Designing a minibinder against a TrmB family transcriptional regulator

A tyrosine on one of the target's helices sits in the middle of this site, with lysines, a serine and an arginine along the helix and a cluster of aromatic strand residues nearby. The target is a TrmB family transcriptional regulator from Candidatus Thermoplasmatota, possibly just one domain of it. No binder here has been made or tested; all structures and binding effects are predictions.

Target sequence: MTLFKPYEMMDCDDLMKCVFNLNDLDINVYMILAKIGETRVEKLSELLGREKSTIYRSLQKLVSCGICIKKSNNIETGGYFYTYIPLSKDKVKKKLEECIENWYKCLKKKIREFKL

Starting binder, 93 residues: MKFTPEEKEVLEFVLELLDAFDKSDDGYELYDKIEFFMAIALKSIKNGDVNPDYKAIYESIDESDYPNLANASVEELNEIYDLLDEYKKELKQ

This is the structural model for those sequences.
């Protein structure tokens, strides 16, 4: 599979899905989070009408690709809860550029190493 | 695509755990416990050696294990969720 043929019809969502390996729900989670700012999984679950476990799965993906930060908030009496902080649009764009550059370097290296 | 009876039981148990988390009011510690178990379940399914005592294994995971155990990686979570999705398709009617 190559990026070159489908990219002529790609929108911003398609680009993020391809580069970050995200699905439609993951994109929607990020977009809402970017709009409302730091929040908990319960609020995102309410806003998107999806189960907490499903939203949590998406949030873990966003954290893994570096466009969301997971923050632990310890409770003095014991226990903890997580909040999630979106990266700004400008930082997400920089992350996308970095990922694409790394893909390019990796693919070129594999081509040079391909034995004919 | 084809699960053994033991694999089906473990996947059904994971679905029950996720349902319980979804119904809980404050279950971050519960989800962390479920994540540790999901990683164990995935390894067992991939190796074809699902432990019949998997419920006891789940119950034995406690808060003292969390600081010293890595959470399931995103790759592991995606793999087990893909298996769960495949299992749900087999149940579809």
């Amino acid at each position: 599979m190559t990026l070159f043929k489908p990219y002529e019809m790609m929108d911003c969502d398609d680009l993020m899905k391809c580069v970050f390996n995200l699905n439609d729900l993951d994109i929607n989670v990020y977009m809402i989070l970017a709009k409302i700012g730091e929040t908990r999984v319960e609020k995102l679950s309410e806003l998107l009408g999806r189960e907490k476990s499903t939203i949590y799965r998406s949030l873990q993906k966003l954290v893994s690709c570096g466009i969301c930060i997971k923050k632990s908030n310890n409770i003095e009496t014991g226990g903890y809860f997580y909040t999630y902080i979106p990266l700004s649009k400008d930082k997400v764009k920089k992350k996308l550029e970095e990922c694409i550059e790394n893909w390019y370097k990796c693919l070129k290296k594999k081509i040079r190493e391909f034995k004919l | 695509m084809k699960f053994t009876p033991e694999e089906k039981e473990v996947l059904e148990f994971v679905l029950e755990l996720l349902d319980a988390f979804d119904k809980s009011d404050d279950g971050y510690e519960l989800y962390d416990k479920i994540e540790f178990f999901m990683a164990i379940a995935l390894k067992s399914i991939k190796n074809g050696d699902v432990n019949p005592d998997y419920k006891a294994i789940y119950e034995s995971i406690d808060e003292s294990d969390y600081p010293n155990l890595a959470n399931a990686s995103v790759e592991e979570l995606n793999e087990i969720y893909d298996l769960l999705d495949e299992y749900k398709k087999e149940l579809k009617q």

That central tyrosine is target Y56. Every edit is in the binder, and each mutant is compared with the parent, the best design so far.

1. Problem: What does E to K at position 6, in helix 1, do? Solution: Predicted binding is essentially unchanged, and the parent stays. Neither side chain keeps a steady contact with the target, so reversing this charge appears to matter little.

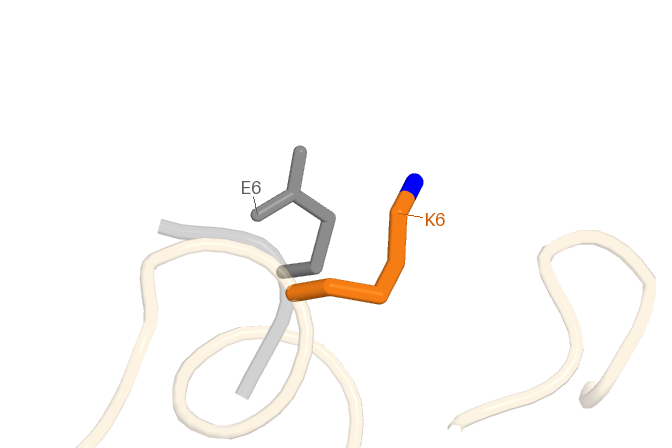
E to K at position 6, with no target residue near enough to draw; close-ups show old side chains in gray, new ones in orange and target residues in blue. In every panel, a dashed line is a polar contact in that particular model; the text follows the consensus of the predictions, so the two can differ.

2. Problem: What follows from D to I at position 22, in helix 1, with Y to W at position 28, in helix 2? Solution: Predicted binding is far weaker, so both edits are dropped. In the parent, D22 hydrogen-bonds to the side chain and backbone of target S53, while Y28 hydrogen-bonds to target E42 and lies against Y56, F81 and Y82. The mutant cannot be placed reliably. Isoleucine's lack of a polar group or tryptophan's bulk could be responsible.

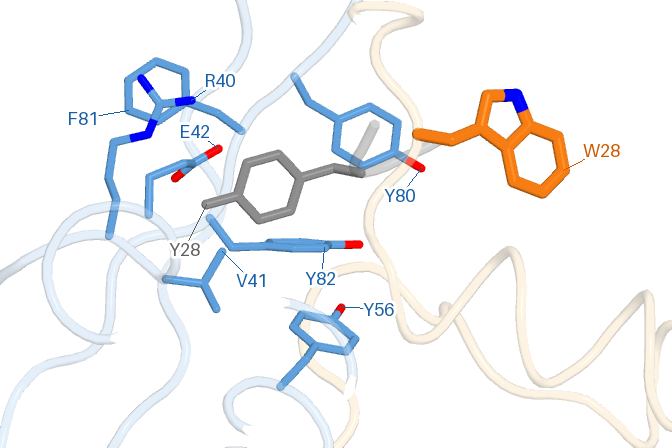
Y to W at position 28, overlaid on the parent's pose, with target E42, Y56, F81 and Y82.

3. Problem: How does the binder take D to Y at position 22 with N to W at position 78, in helix 5? Solution: The mutant is predicted to bind more weakly and is set aside. N78 only grazes target K61, whereas D22 has its hydrogen bonds to target S53 to lose. With no dependable model of this complex, neither ring can be singled out.

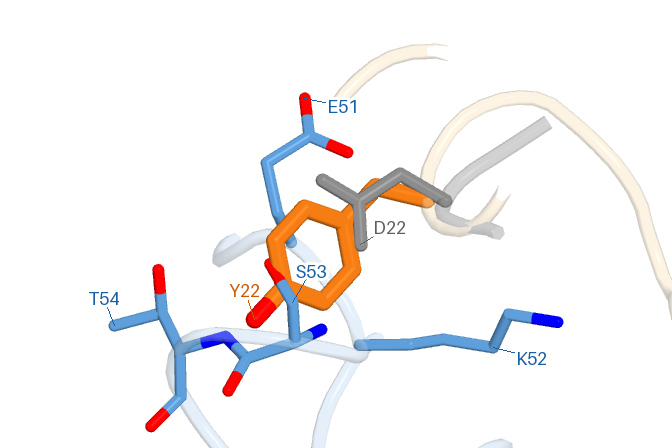
D to Y at position 22, overlaid on the parent's pose, with target E51, K52 and S53.

4. Problem: What about Y to M at position 31, in helix 2? Solution: The modelled interaction gets much stronger, and this mutant becomes the parent. Methionine rests against target Y56, as tyrosine did. The gains are nearby: binder E35 now leans on Y56 too, D26 makes a backbone hydrogen bond with target K52, and Y28 bonds to the backbone of target V41. A slimmer, flexible side chain probably lets its neighbours settle more closely.

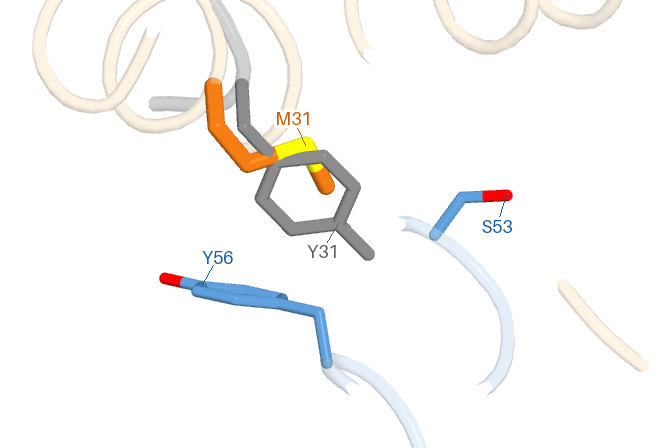
Y to M at position 31, with target S53 and Y56.

5. Problem: What comes of P to R at position 67, in helix 4, with N to L at position 78? Solution: The pair is expected to enhance affinity, and both edits carry forward. Proline had no lasting contact, but arginine reaches target Y80. Leucine turns a glancing touch on target K61 into packing, plausibly against the lysine's hydrocarbon stem. Binder D26 also gains a salt bridge to target R40, while nearing the like-charged E42. Either edit could supply the benefit.

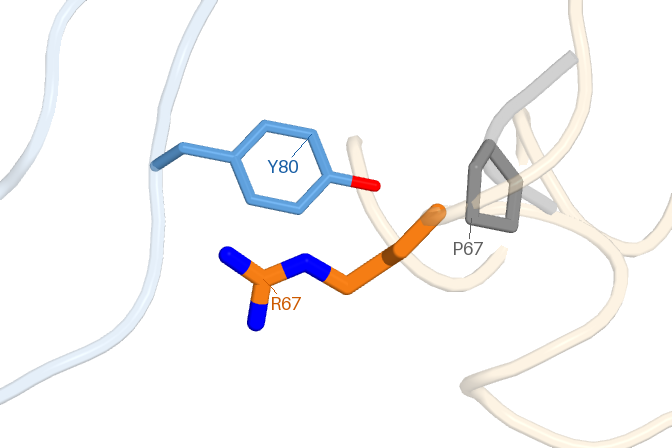
P to R at position 67, the old binder overlaid on the new pose, with target Y80.

6. Problem: How do F to M at position 21, in helix 1, and Y to S at position 66, in helix 4, fare? Solution: Predicted binding is much weaker, and the parent is retained. F21 lies against target K52, S53 and Y56; methionine keeps all but Y56. S66 hydrogen-bonds to target Y80, which Y66 only brushed. Despite that gain, binder S24 loses its side-chain bond to target K52, and D26 its bridge to target R40.

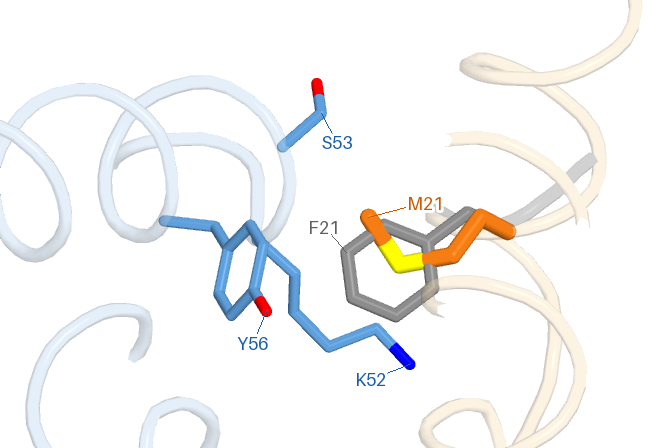
F to M at position 21, with target K52, S53 and Y56.

7. Problem: What happens with F to Y at position 21 and E to D at position 29, in helix 2? Solution: The mutant is predicted to bind about as tightly, leaving the parent in place. D29 stays against target Y80 and adds a hydrogen bond to it, while some bonds elsewhere disappear. Y21 keeps target K52 and S53 but loses Y56, just as methionine did, so that loss alone is unlikely to explain the previous result.

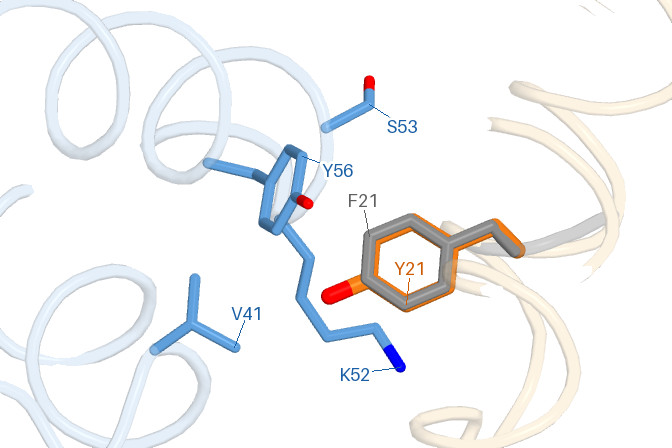
F to Y at position 21, with target V41, K52, S53 and Y56.

8. Problem: What is the effect of Y to K at position 28 with V to Q at position 74, in helix 5? Solution: The modelled interaction is about as strong, and neither edit is kept. The binder shifts, and K28 gives up tyrosine's bonds and packing, merely skimming target I75, G78 and Y80. Q74 keeps valine's contact with target S64 but not Q60. New backbone bonds, from binder G27 to target R40 and binder E29 to target Y80, may compensate.

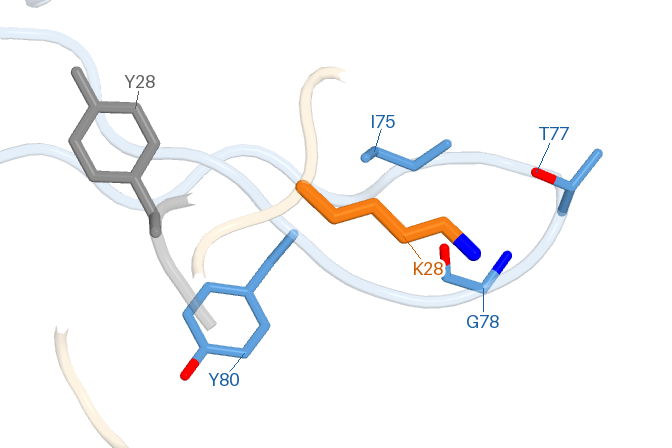
Y to K at position 28, the old binder overlaid on the new pose, with target I75, G78 and Y80.

9. Problem: Where do S to P at position 24, in the loop after helix 1, and R to E at position 67 lead? Solution: They are expected to reduce affinity sharply and are discarded. S24 holds target K52 through both backbone and side chain, and R67 rests on target Y80. No trustworthy pose emerges for the mutant. Proline removes the hydroxyl and constrains the loop, but the charge reversal may also contribute.

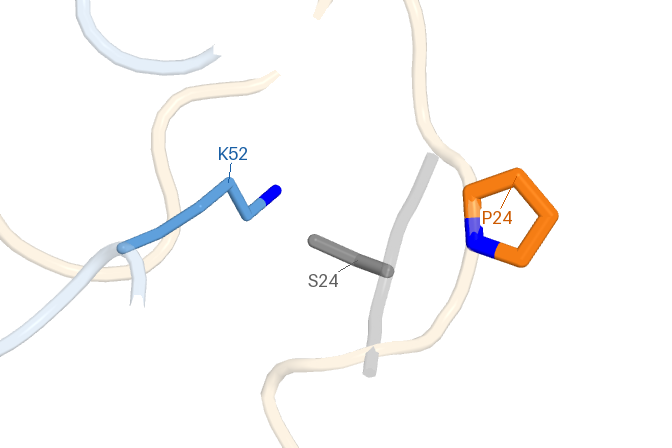
S to P at position 24, overlaid on the parent's pose, with target K52.

10. Problem: What does Y to N at position 28 do alone? Solution: Predicted binding holds level, and the parent stands. Asparagine gives up target V41 and E42 but still lies against F81 and Y82 and bonds to the latter's backbone. A large ring therefore seems dispensable here.

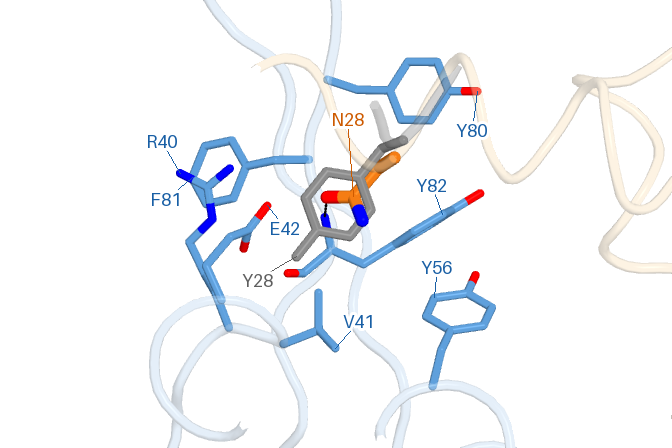
Y to N at position 28, with target V41, E42, F81 and Y82.

11. Problem: What results from F to S at position 21 with D to A at position 22? Solution: This mutant is predicted to bind far more weakly and goes no further. The edits remove both the ring covering target K52 and S53 and the carboxylate that bonds to S53. The binder's placement becomes uncertain, and the two losses cannot be separated.

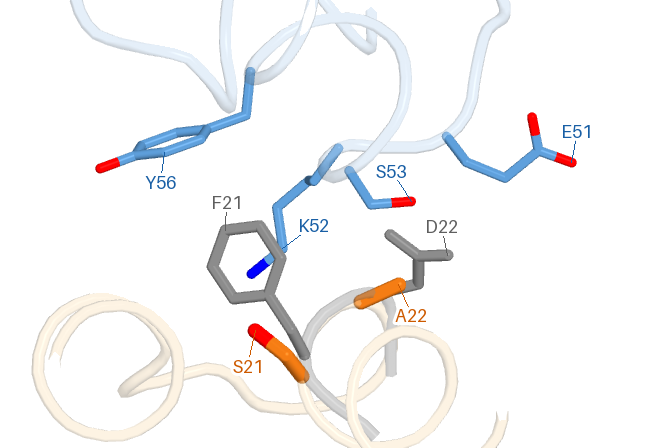
F to S at position 21 and D to A at position 22, overlaid on the parent's pose, with target E51, K52, S53 and Y56.

12. Problem: How does F to I at position 21 compare with the parent? Solution: The modelled interaction gets much weaker, so phenylalanine stays. Isoleucine hardly reaches target K52 and S53, and the backbone bond to K52 is gone. Binder S24 and D26 also lose bonds to K52, and D26 its bridge to target R40. Hydrophobicity alone seems insufficient: a flat ring may seat the end of helix 1 and so position the following loop.

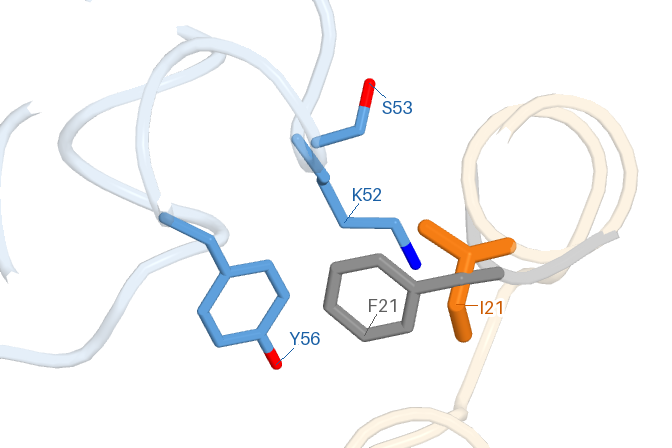
F to I at position 21, with target K52, S53 and Y56.

13. Problem: What changes with S to H at position 24? Solution: Predicted binding is weaker, and serine is kept. Histidine preserves the backbone bond to target K52 but not the side-chain one. Binder F21 also leaves target Y56, and D26 parts from target R40. A small hydroxyl apparently suits this loop better than a ring.

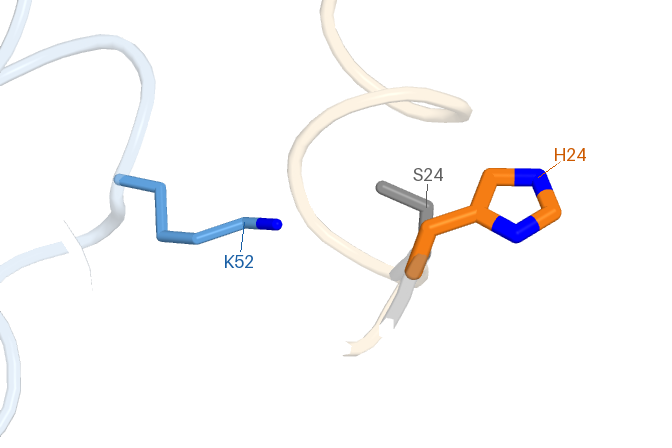
S to H at position 24, with target K52.

14. Problem: What about L to M at position 18, in helix 1, with D to E at loop position 26? Solution: The pair is expected to reduce affinity greatly and is not adopted. L18 sits against target S53, and D26 links to target R40 and K52; neither replacement keeps a steady contact. Binder S24 loses its side-chain bond to K52 as well. Both edits preserve chemical character, which suggests that shape or length matters for at least one.

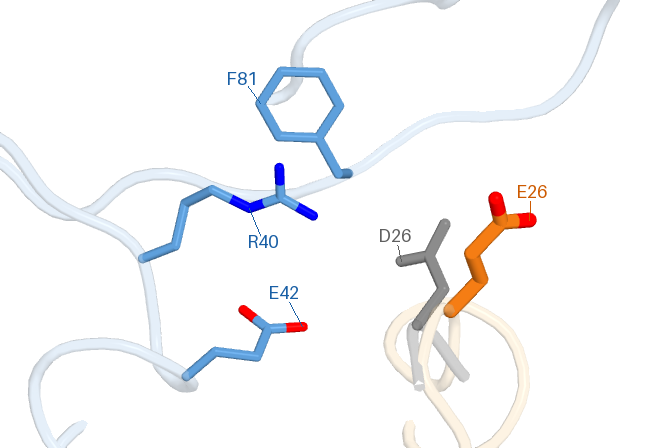
D to E at position 26, with target R40, E42 and F81.

15. Problem: How do Y to D at position 28 and Y to F at position 81, in helix 5, perform? Solution: The mutant is predicted to bind more tightly and takes over as the parent. D28 keeps tyrosine's contacts with target F81 and Y82 and adds a salt bridge to target R40, although it lies near the negative E42. Binder F81, lacking the hydroxyl, rests on target Y56 as well as R57. These gains seem to outweigh lost bonds from binder D26 to target K52 and binder E35 to target Q60, but neither edit is isolated.

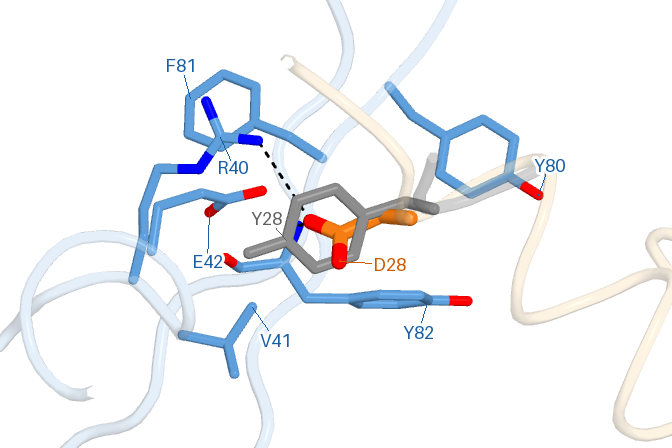
Y to D at position 28, with target R40, E42, F81 and Y82.

16. Problem: What follows from D to T at position 22 with F to Y at position 81? Solution: The modelled interaction gets weaker, and the parent remains. Threonine keeps the hydrogen bonds to target S53 and removes a like charge beside target E51. However, binder L18 slips off S53, and the restored Y81 touches target R57 without Y56. Either edit could account for the decline.

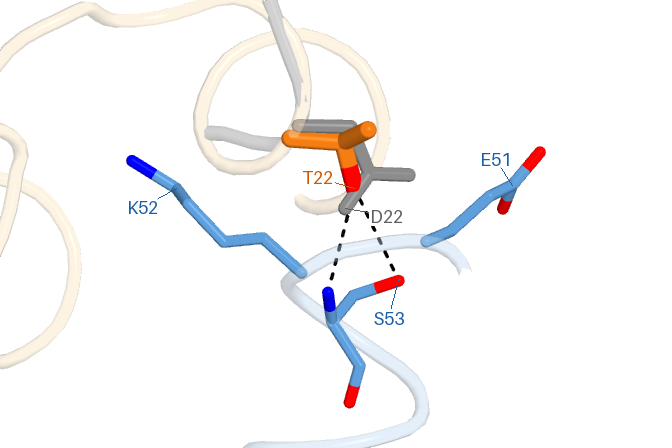
D to T at position 22, with target E51, K52 and S53.

17. Problem: What is the effect of E to D at position 12, in helix 1, with A to M at position 41, in helix 2? Solution: Expected affinity barely moves, so neither edit is kept. Neither position engages the target steadily before or after.

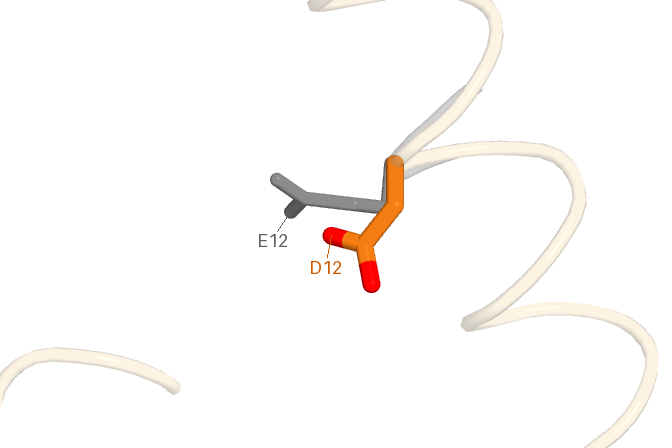
E to D at position 12, with no target residue near enough to draw.

The best design overall is mutant 15, which carries D28, M31, R67, L78 and F81. Its interface is modelled with confidence, and it is predicted to bind far more tightly than the starting binder.

Final binder: MKFTPEEKEVLEFVLELLDAFDKSDDGDELMDKIEFFMAIALKSIKNGDVNPDYKAIYESIDESDYRNLANASVEELLEIFDLLDEYKKELKQ

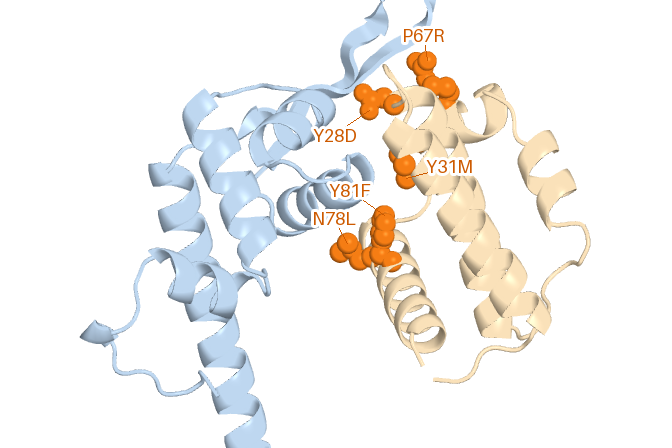
The final complex, with the target in pale blue, the binder in pale orange and side chains that differ from the start as orange spheres.

Against target K52 and S53, the predictions favor an aromatic ring at binder position 21 and a small hydroxyl at 24. They also favor keeping L18, D22 and D26, though these were changed only in paired edits. Against target Y56, flexible methionine at binder position 31 gives the clearest single gain.

With less certainty about individual credit, they favor aspartate at binder position 28 beside target R40, arginine at 67 on target Y80, leucine at 78 on target K61 and phenylalanine at 81 against target Y56 and R57. Never varied, binder D32 bonds to target Y80 and Y82, E35 pairs with target K70, and D82 and D85 pair with target R57.

The predictions argue against nonaromatic side chains at binder position 21, histidine at 24 and, more tentatively, proline at 24 or any replacement of D22. Edits at positions that do not touch the target, such as 6, 12 and 41, offer no predicted gain.